# Single mutations in a helical minibinder against an acetyltransferase

The target is an acetyltransferase, and the sequence used here may represent one domain of the enzyme. Its binding site consists mostly of loops, with a smaller contribution from strands, and presents a mixture of basic, polar and nonpolar side chains alongside exposed backbone.

Target sequence: MNEKKFFVHPTAVVEEEVEIGEGTRIWHFAHVRKGAKIGKNCNIGKDVYIDVGVEIGNNVKIQNGVSVYRGVKVEDDVFLGPHMTFTNDLYPRAFNEDWELVPTLVKKGASIGAHATIVCGVTIGEYAMIGAGAVVTKDVPPFGLVYGNPARLKGFVCYCGRKLKEKIGENENHIIFKCSHCGREVKIRKEDYERYLKEEDL

The binder has 82 residues and meets the site with two helices.

Starting binder sequence: GREEKFKTAMKKFMNHISAINRWYENQAEQIGLMYEDDLKAAKGKKSKEQYHQKFIDSMEELVQNYINMVADAIEQFLEFIQ

Here is the predicted structure of the unmutated complex.
């Protein structure tokens, strides 16, 4: 094909067998390793490292200085804030050639604050909101709002990111909230809300 | 063509800025919520002053990150249309 459907800055390095979706732009000094798959309409910022075989969904914004190590999967519509960190080994040692890779999943629509740390092995639920500088050591439920070190569940947010305050009902397994900012309804699992109540008391 | 390249670049720039603005607003709200939590746990004037300073520092850091992200988005747009 004589024209590219995506943009790669001349200072970026994209290795062989990489798949890049239409509309995606990869900026200065980014390094995309062999076999990585990046979806459509992403923005891959300066100095971003995307490791061997990593899968990135569509419409993902990865801010400057983020490394997405092997074992991390990022779904659609995720925002990775500047200089946030993923870890990928529970027991790192410089001399250890036999690293244990523990997978991490960032689900659709999640938003990660600047300089937040995501400890390997956790799942960041869909549309979850991770505060700046948070150290996330446990799974974050869908729509969960976490911040602090260690990060604790402080509530739930809408698809738009605003904190949910108005309960309008419930069913067998969910509490239903209505966003005061955009009017959308969000279903929060009762087990996740019970976790929030326990963690808020701490 | 050049006109279509510019229109496409502008659309992506506006999408990027919109995402940054939304991220910033939500992070600012979160810092405010953290400050409220800290004040509820405060045990005196000295603790309240320390938490207030922490809030100020967190907001200053957020604003600096915002400025940098917007500046980068602008530079990316300008470089792309050249």
């Amino acid at each position: 094909m004589n024209e590219k459907k995506f943009f790669v800055h001349p200072t970026a390095v994209v290795e062989e067998e990489v798949e890049i979706g239409e509309g995606t732009r990869i900026w200065h000094f980014a390094h995309v390793r062999k076999g990585a798959k990046i979806g459509k309409n992403c923005n891959i910022g300066k100095d971003v490292y995307i490791d061997v075989g990593v899968e990135i969904g569509n419409n993902v914004k990865i801010q400057n200085g983020v490394s997405v190590y092997r074992g991390v999967k990022v779904e659609d519509d995720v925002f990775l804030g500047p200089h946030m960190t993923f870890t990928n080994d529970l027991y790192p040692r410089a001399f250890n050639e036999d690293w244990e890779l523990v997978p991490t999943l960032v689900k659709k629509g999640a938003s990660i604050g600047a300089h937040a740390t995501i400890v390997c092995g956790v799942t960041i639920g869909e549309y979850a909101m991770i505060g700046a500088g948070a150290v996330v050591t446990k799974d974050v439920p869908p729509f969960g709002l976490v911040y602090g070190n260690p990060a604790r569940l402080k509530g739930f947010v809408c698809y738009c990111g605003r904190k949910l305050k108005e309960k309008i009902g419930e069913n067998e397994n969910h509490i239903i909230f209505k966003c005061s900012h955009c009017g959308r309804e969000v279903k929060i699992r009762k087990e996740d809300y019970e976790r929030y109540l326990k963690e808020e008391d701490l | 063509g050049r006109e279509e390249k510019f229109k496409t670049a502008m659309k992506k720039f506006m999408n990027h800025i919109s995402a940054i603005n939304r991220w910033y607003e939500n992070q600012a709200e979160q810092i405010g919520l953290m400050y409220e939590d800290d004040l509820k746990a405060a045990k005196g004037k000295k603790s309240k002053e320390q938490y207030h300073q922490k809030f100020i520092d967190s907001m200053e850091e957020l604003v600096q990150n915002y400025i940098n992200m917007v500046a980068d988005a602008i530079e990316q747009f300008l470089e792309f249309i050249q």

All structures and binding outcomes described here are computed, not measured. Each candidate adds one mutation to the baseline, the best design so far, and is compared with it.

## K12Y

Binder Lys12, in helix 1, lies against target Gly23 and Arg25 and hydrogen-bonds to Asn41. With K12Y, predicted binding to the target rises, and this candidate becomes the baseline. In this model Tyr12 keeps only the contact with Arg25. The benefit may therefore come from removing a positive charge beside the target arginine, which would outweigh the lost hydrogen bond.

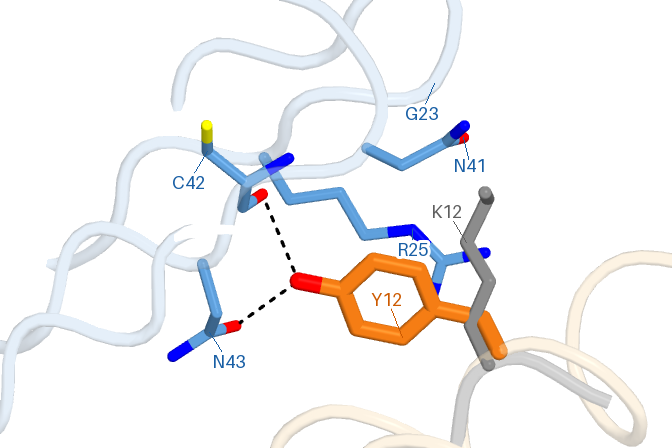
K12Y is shown with the old side chain in gray, the new one in orange, and target Gly23, Arg25, Asn41, Cys42 and Asn43 in blue. Each close-up shows one of several predicted models, with close polar atoms joined by dashes; the text counts only contacts that most of the models share.

## F80M

In the baseline, Phe80 of helix 2 rests against target Phe7. F80M is predicted to produce equivalent binding and is not retained. Met80 reaches target Arg25 and Trp27 as well as Phe7, while binder Glu79 loses its hydrogen bond to target His9. The flexible methionine appears to substitute for the ring without a net advantage.

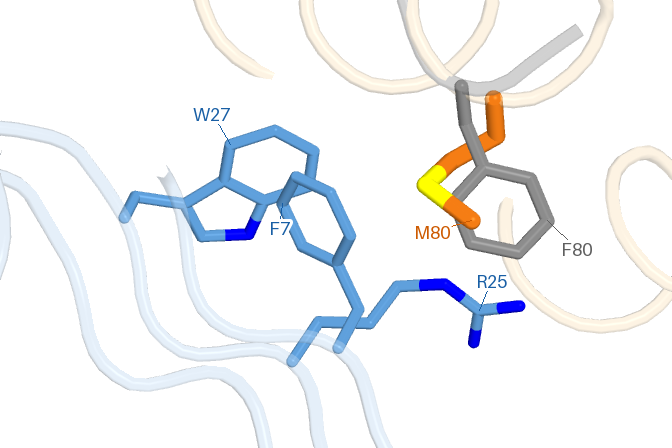
F80M is shown with target Phe7, Arg25 and Trp27.

## Y12L

Binder Tyr12 contacts target Arg25, and this candidate replaces it with an aliphatic side chain. On this prediction, Y12L would make binding no different, so tyrosine stays. Leu12 also lies against Arg25, suggesting that neither the aromatic ring nor its hydroxyl is required.

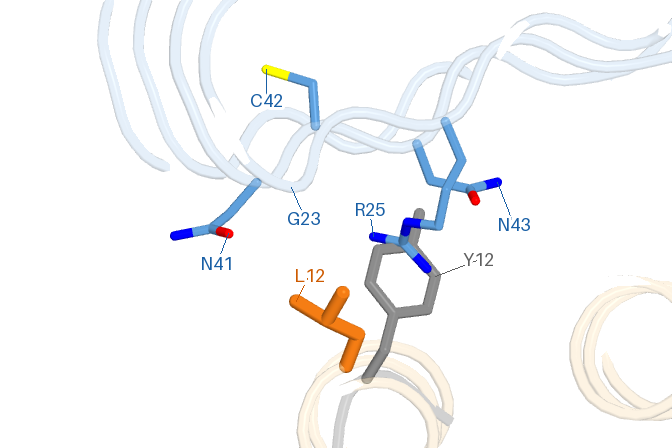
Y12L is shown with target Gly23, Arg25, Asn41, Cys42 and Asn43.

## Q30I

Binder Gln30, in helix 1, sits against target Gly131 and Tyr147. Carrying Q30I, the binder forms a modelled interaction stronger than that of the baseline, and the mutation is carried forward with K12Y. Ile30 keeps both contacts and adds target Met129 and Leu145, while binder Asp37 also settles against Tyr147. The likely explanation is that a branched hydrocarbon suits this largely nonpolar patch better than an amide, which is costly to withdraw from water.

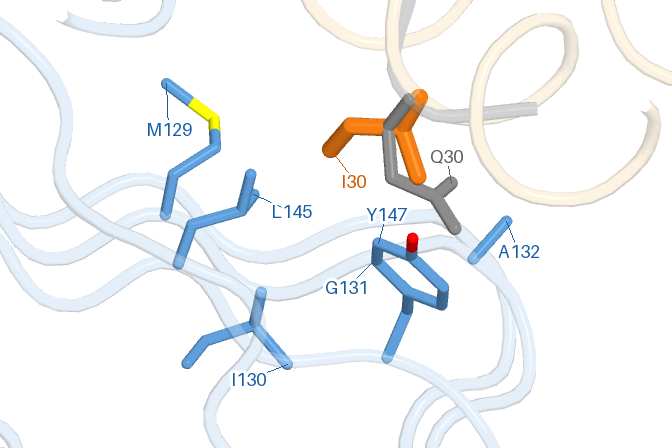
Q30I is shown with target Met129, Gly131, Leu145, Tyr147 and their neighbors.

## F80M in the Ile30 background

With Ile30 in place, binder Phe80 touches target Phe7 and Arg25. Given F80M, computed binding stays level, and the baseline keeps phenylalanine. Met80 adds a contact with target Trp27, as does binder Glu79, and binder Glu75 forms a salt bridge with target Lys46. These additions bring no evident benefit, so a wider set of contacts is not by itself a sign of a better design.

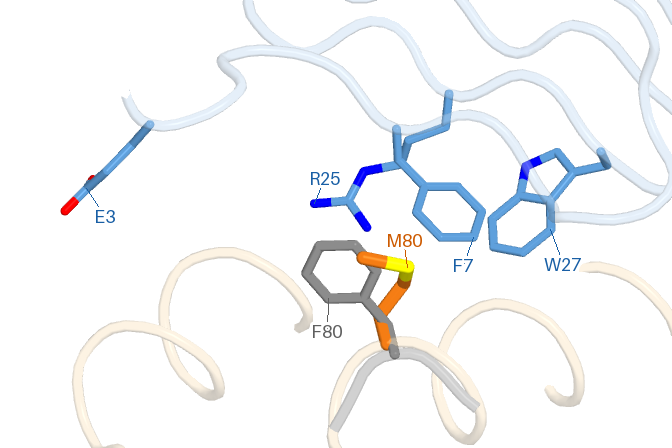
F80M is shown with target Glu3, Phe7, Arg25 and Trp27.

## M34V

Binder Met34, in helix 1, leans on target Tyr147. Compared with the baseline, M34V produces equivalent predicted binding and is set aside. The shorter Val34 still reaches Tyr147, so a modest nonpolar surface seems sufficient here.

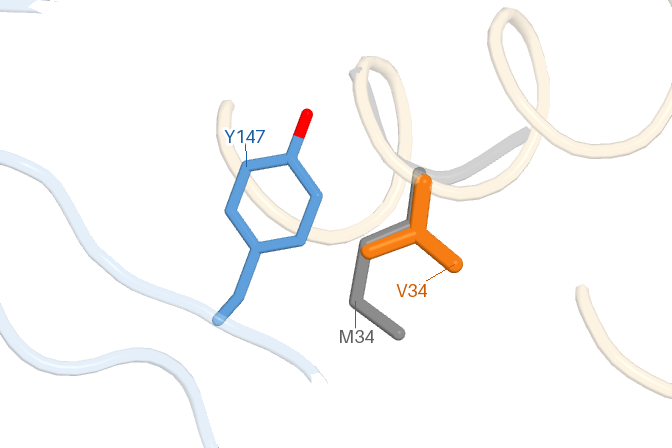
M34V is shown with target Tyr147.

## Y12I

In the model of the current baseline, binder Tyr12 lies against target Arg25 and Asn43 and hydrogen-bonds to Asn43 and the Cys42 backbone. Y12I is expected to make binding no different, and the baseline stands. Ile12 touches only Arg25, while binder Met69 gains a contact with target Phe79. The tyrosine's hydrogen bonds apparently contribute little overall, perhaps because water can satisfy the same groups.

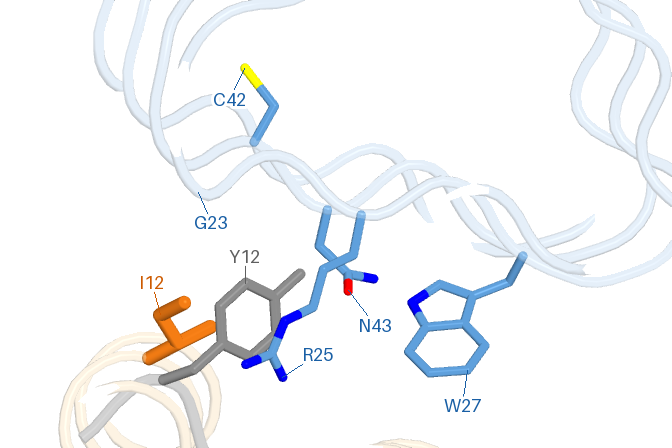
Y12I is shown with target Gly23, Arg25, Trp27, Cys42 and Asn43.

## F80D

This candidate puts an acid in place of binder Phe80, which contacts target Phe7 and Arg25. Carrying F80D, the binder forms a predicted interaction that matches that of the baseline, and the mutation is not kept. Asp80 loses Phe7 but stays against Arg25 and forms a salt bridge with it. Elsewhere, binder His16 gains a hydrogen bond to target Gln63, and binder Glu75 pairs with target Lys46. These polar interactions may compensate for the aromatic contact, or the position may simply contribute little.

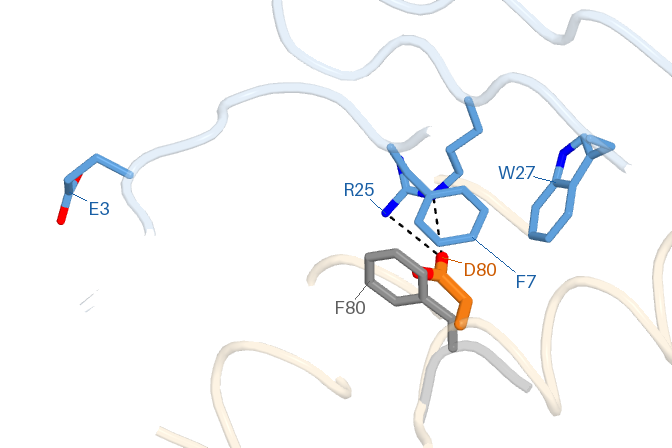
F80D is shown with target Glu3, Phe7, Arg25 and Trp27.

## T8K

Binder Thr8, in helix 1, only grazes target Arg25. Modelled binding stays level with T8K, so threonine remains. Lys8 is similarly peripheral, and its charge probably lies too far from the target to matter.

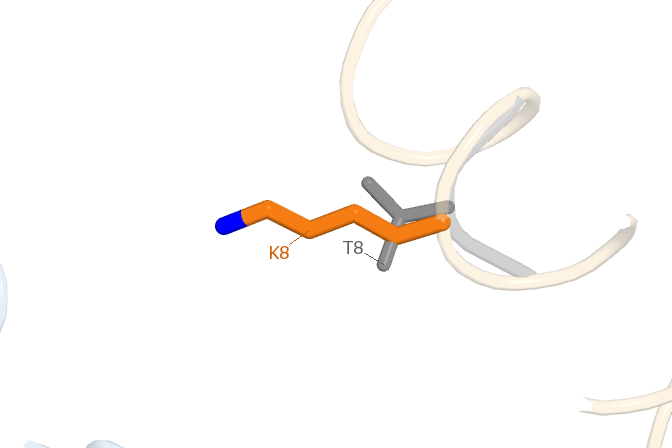
T8K is shown with no target residue close enough to be drawn.

## E29D

Binder Glu29, in helix 1, hydrogen-bonds to the backbone of target Lys163. Relative to the baseline, E29D gives equivalent computed binding and is not adopted. The shorter Asp29 loses that bond and scarcely reaches Lys163. Binder His16 gains a hydrogen bond to target Gln63, and binder Tyr12 exchanges its interactions with target Cys42 and Asn43 for a contact with Gly23. The bond to Lys163 seems dispensable in this setting.

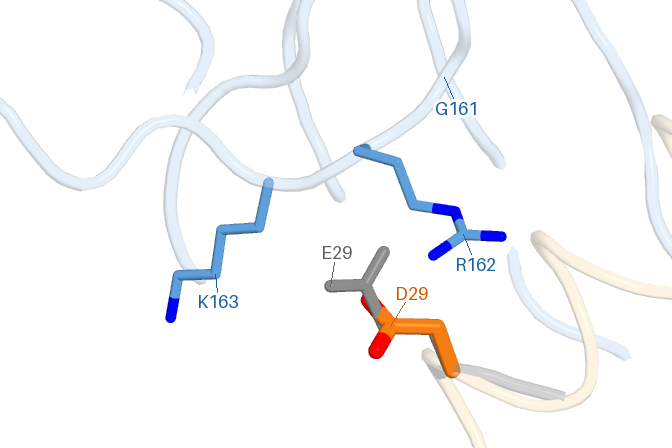
E29D is shown with target Gly161, Arg162 and Lys163.

## N65W

Binder Asn65, in helix 2, rests on target Pro82. On this prediction, N65W would leave binding unchanged, and asparagine is retained. Trp65 spreads across target Pro82, His83, Ala114 and His115. Binder His16 and Gln76 gain hydrogen bonds to target Gln63 and Asn43, respectively, while binder Tyr12 again trades target Cys42 and Asn43 for Gly23. The contacts do not explain why the larger footprint brings no gain.

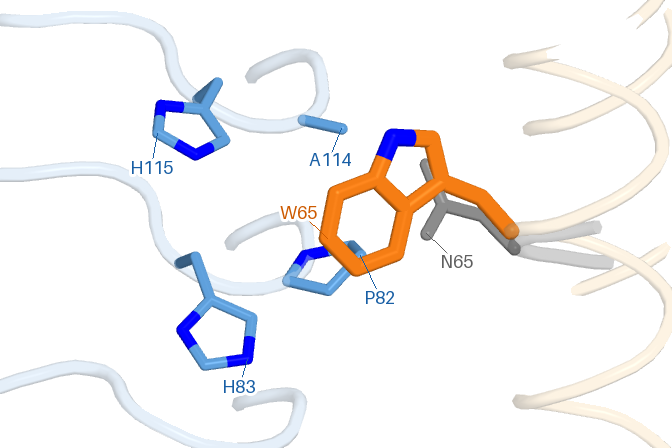
N65W is shown with target Pro82, His83, Ala114 and His115.

## Y12E

Here a negative charge replaces binder Tyr12, which engages target Arg25, Cys42 and Asn43. With Y12E, the modelled interaction matches that of the baseline, which is kept. Glu12 lies against Arg25 without forming a salt bridge, and the tyrosine's hydrogen bonds are gone. The position evidently does not require a hydrophobic residue, consistent with the idea that the original lysine's charge is unfavorable.

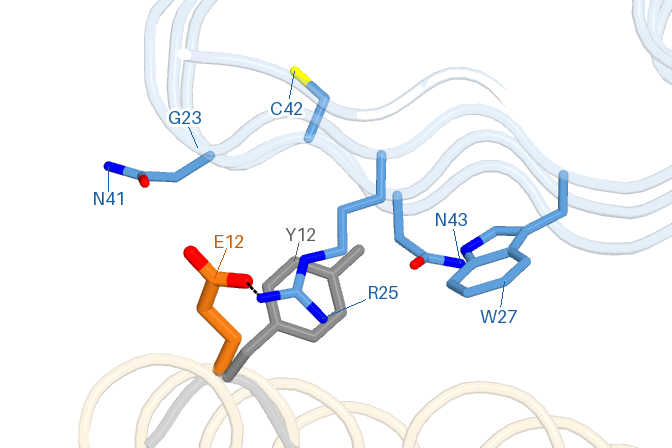
Y12E is shown with target Arg25, Cys42, Asn43 and nearby residues.

## N15D

Binder Asn15, in helix 1, hydrogen-bonds to target Lys61. Given N15D, predicted binding holds steady, and the mutation is not carried forward. Asp15 forms a salt bridge with Lys61, and binder His16 gains a hydrogen bond to target Gln63. The cost of partly desolvating the charges may cancel their added attraction.

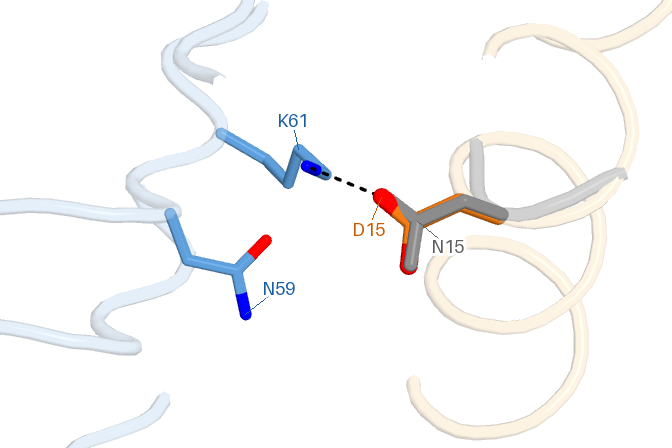
N15D is shown with target Asn59 and Lys61.

## W23L

Binder Trp23, in helix 1, covers target Phe79, Gly81, Pro82, Gly113 and Ala114 and hydrogen-bonds to the Ile112 backbone. Compared with the baseline, W23L is predicted to produce equivalent binding, and tryptophan stays. Leu23 retains only Phe79. Binder Gln27 gains a contact with target Gly131, binder His16 bonds to target Gln63, and binder Tyr12 shifts from target Cys42 and Asn43 to Gly23. These small adjustments do not readily explain why losing so much contact is tolerated.

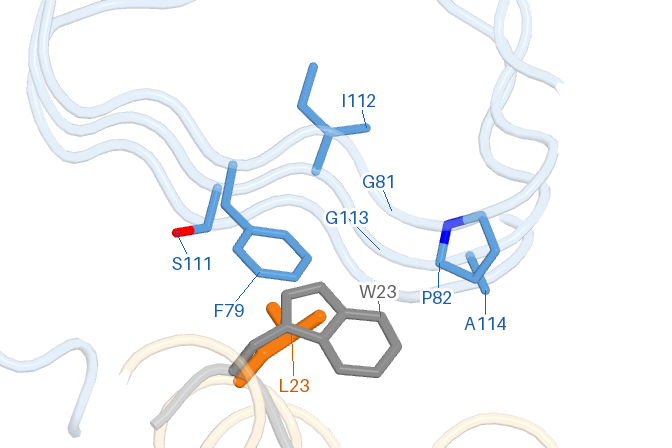
W23L is shown with target Phe79, Gly81, Pro82 and Ser111 through Ala114.

## L33F

Binder Leu33, in helix 1, touches target Tyr147 and Lys163. As computed, L33F would make binding no different, so leucine remains. Phe33 keeps both partners and extends to target Leu145. Binder Glu75 pairs with target Lys46, and binder Tyr12 again leaves target Cys42 and Asn43 for Gly23. Because binder Ile30 already contacts Leu145, further coverage of that residue may add little.

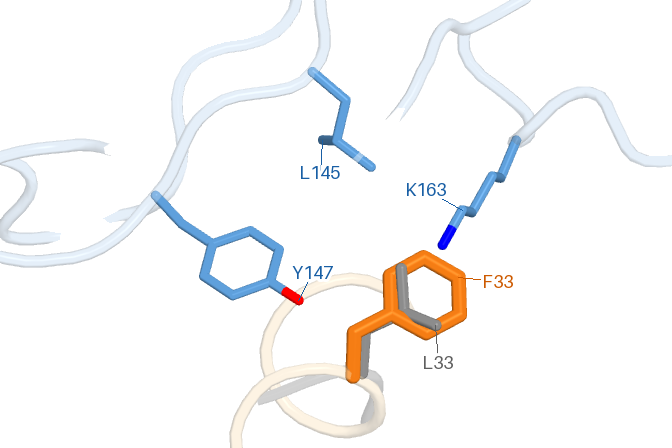
L33F is shown with target Leu145, Tyr147 and Lys163.

## Y12D

This candidate places a short acidic side chain at binder position 12, where tyrosine interacts with target Arg25, Cys42 and Asn43. Carrying Y12D, the binder is expected to bind about as well as the baseline, and the mutation is not retained. Asp12 contacts only Arg25, with which it forms a salt bridge. Tyrosine, leucine, isoleucine, glutamate and aspartate thus perform comparably, suggesting that the absence of lysine matters more than any particular new interaction.

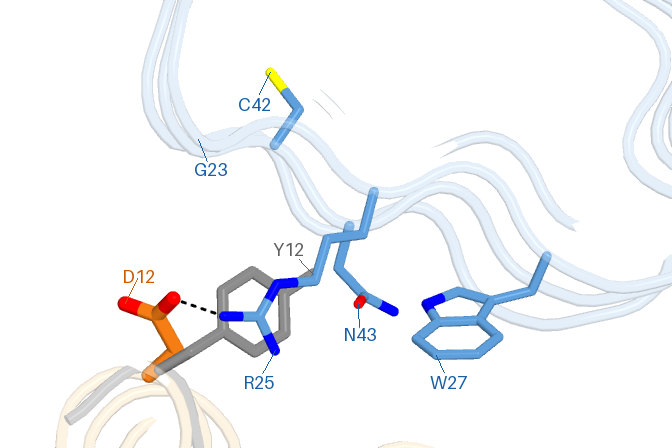
Y12D is shown with target Gly23, Arg25, Trp27, Cys42 and Asn43.

## The design carrying K12Y and Q30I

The best design overall combines K12Y and Q30I. It is predicted to bind far better than the starting design, and its interface is modelled with confidence.

Final binder sequence: GREEKFKTAMKYFMNHISAINRWYENQAEIIGLMYEDDLKAAKGKKSKEQYHQKFIDSMEELVQNYINMVADAIEQFLEFIQ

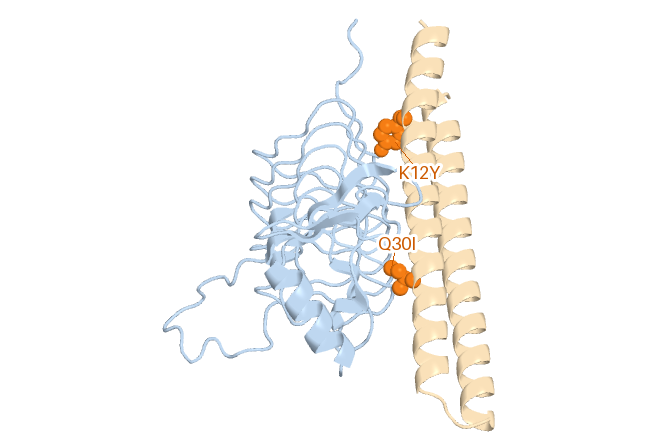
The final complex is shown with the target in pale blue, the binder in pale orange, and the side chains introduced by K12Y and Q30I as orange spheres.

## What the target wants from a binder

The predictions favor a nonpolar side chain such as isoleucine at binder position 30, facing target Met129, Gly131, Leu145 and Tyr147. At binder position 12, beside target Arg25, they favor a neutral or acidic residue, with little preference among the shapes tried.

Helix 1 carries most of the remaining modelled interface. Binder Ala19, Ile20 and Trp23 cover target Phe79, and binder Leu33 and Met34 flank target Tyr147. The nonpolar replacements tried at positions 23, 33 and 34 are tolerated. Binder Asn15 and His16 meet target Lys61, while the amides of binder Asn26 and Gln27 hydrogen-bond to target backbone. Binder Glu25 and Asp37, with Asp72 of helix 2, pair with target Arg162, Lys154 and Lys46, respectively. Helix 2 also places Met69 against target Pro82 and Gln76 against target Trp27, and its positions 65 and 80 accept quite different side chains. For positions never mutated, the preferred chemistry is inferred from contacts alone.

The predictions argue against lysine at binder position 12 and glutamine at position 30, and more tentatively against placing like charges together or polar groups on the nonpolar patch. Beyond those choices, the larger aromatics and extra salt bridges tried here bring no further predicted gain.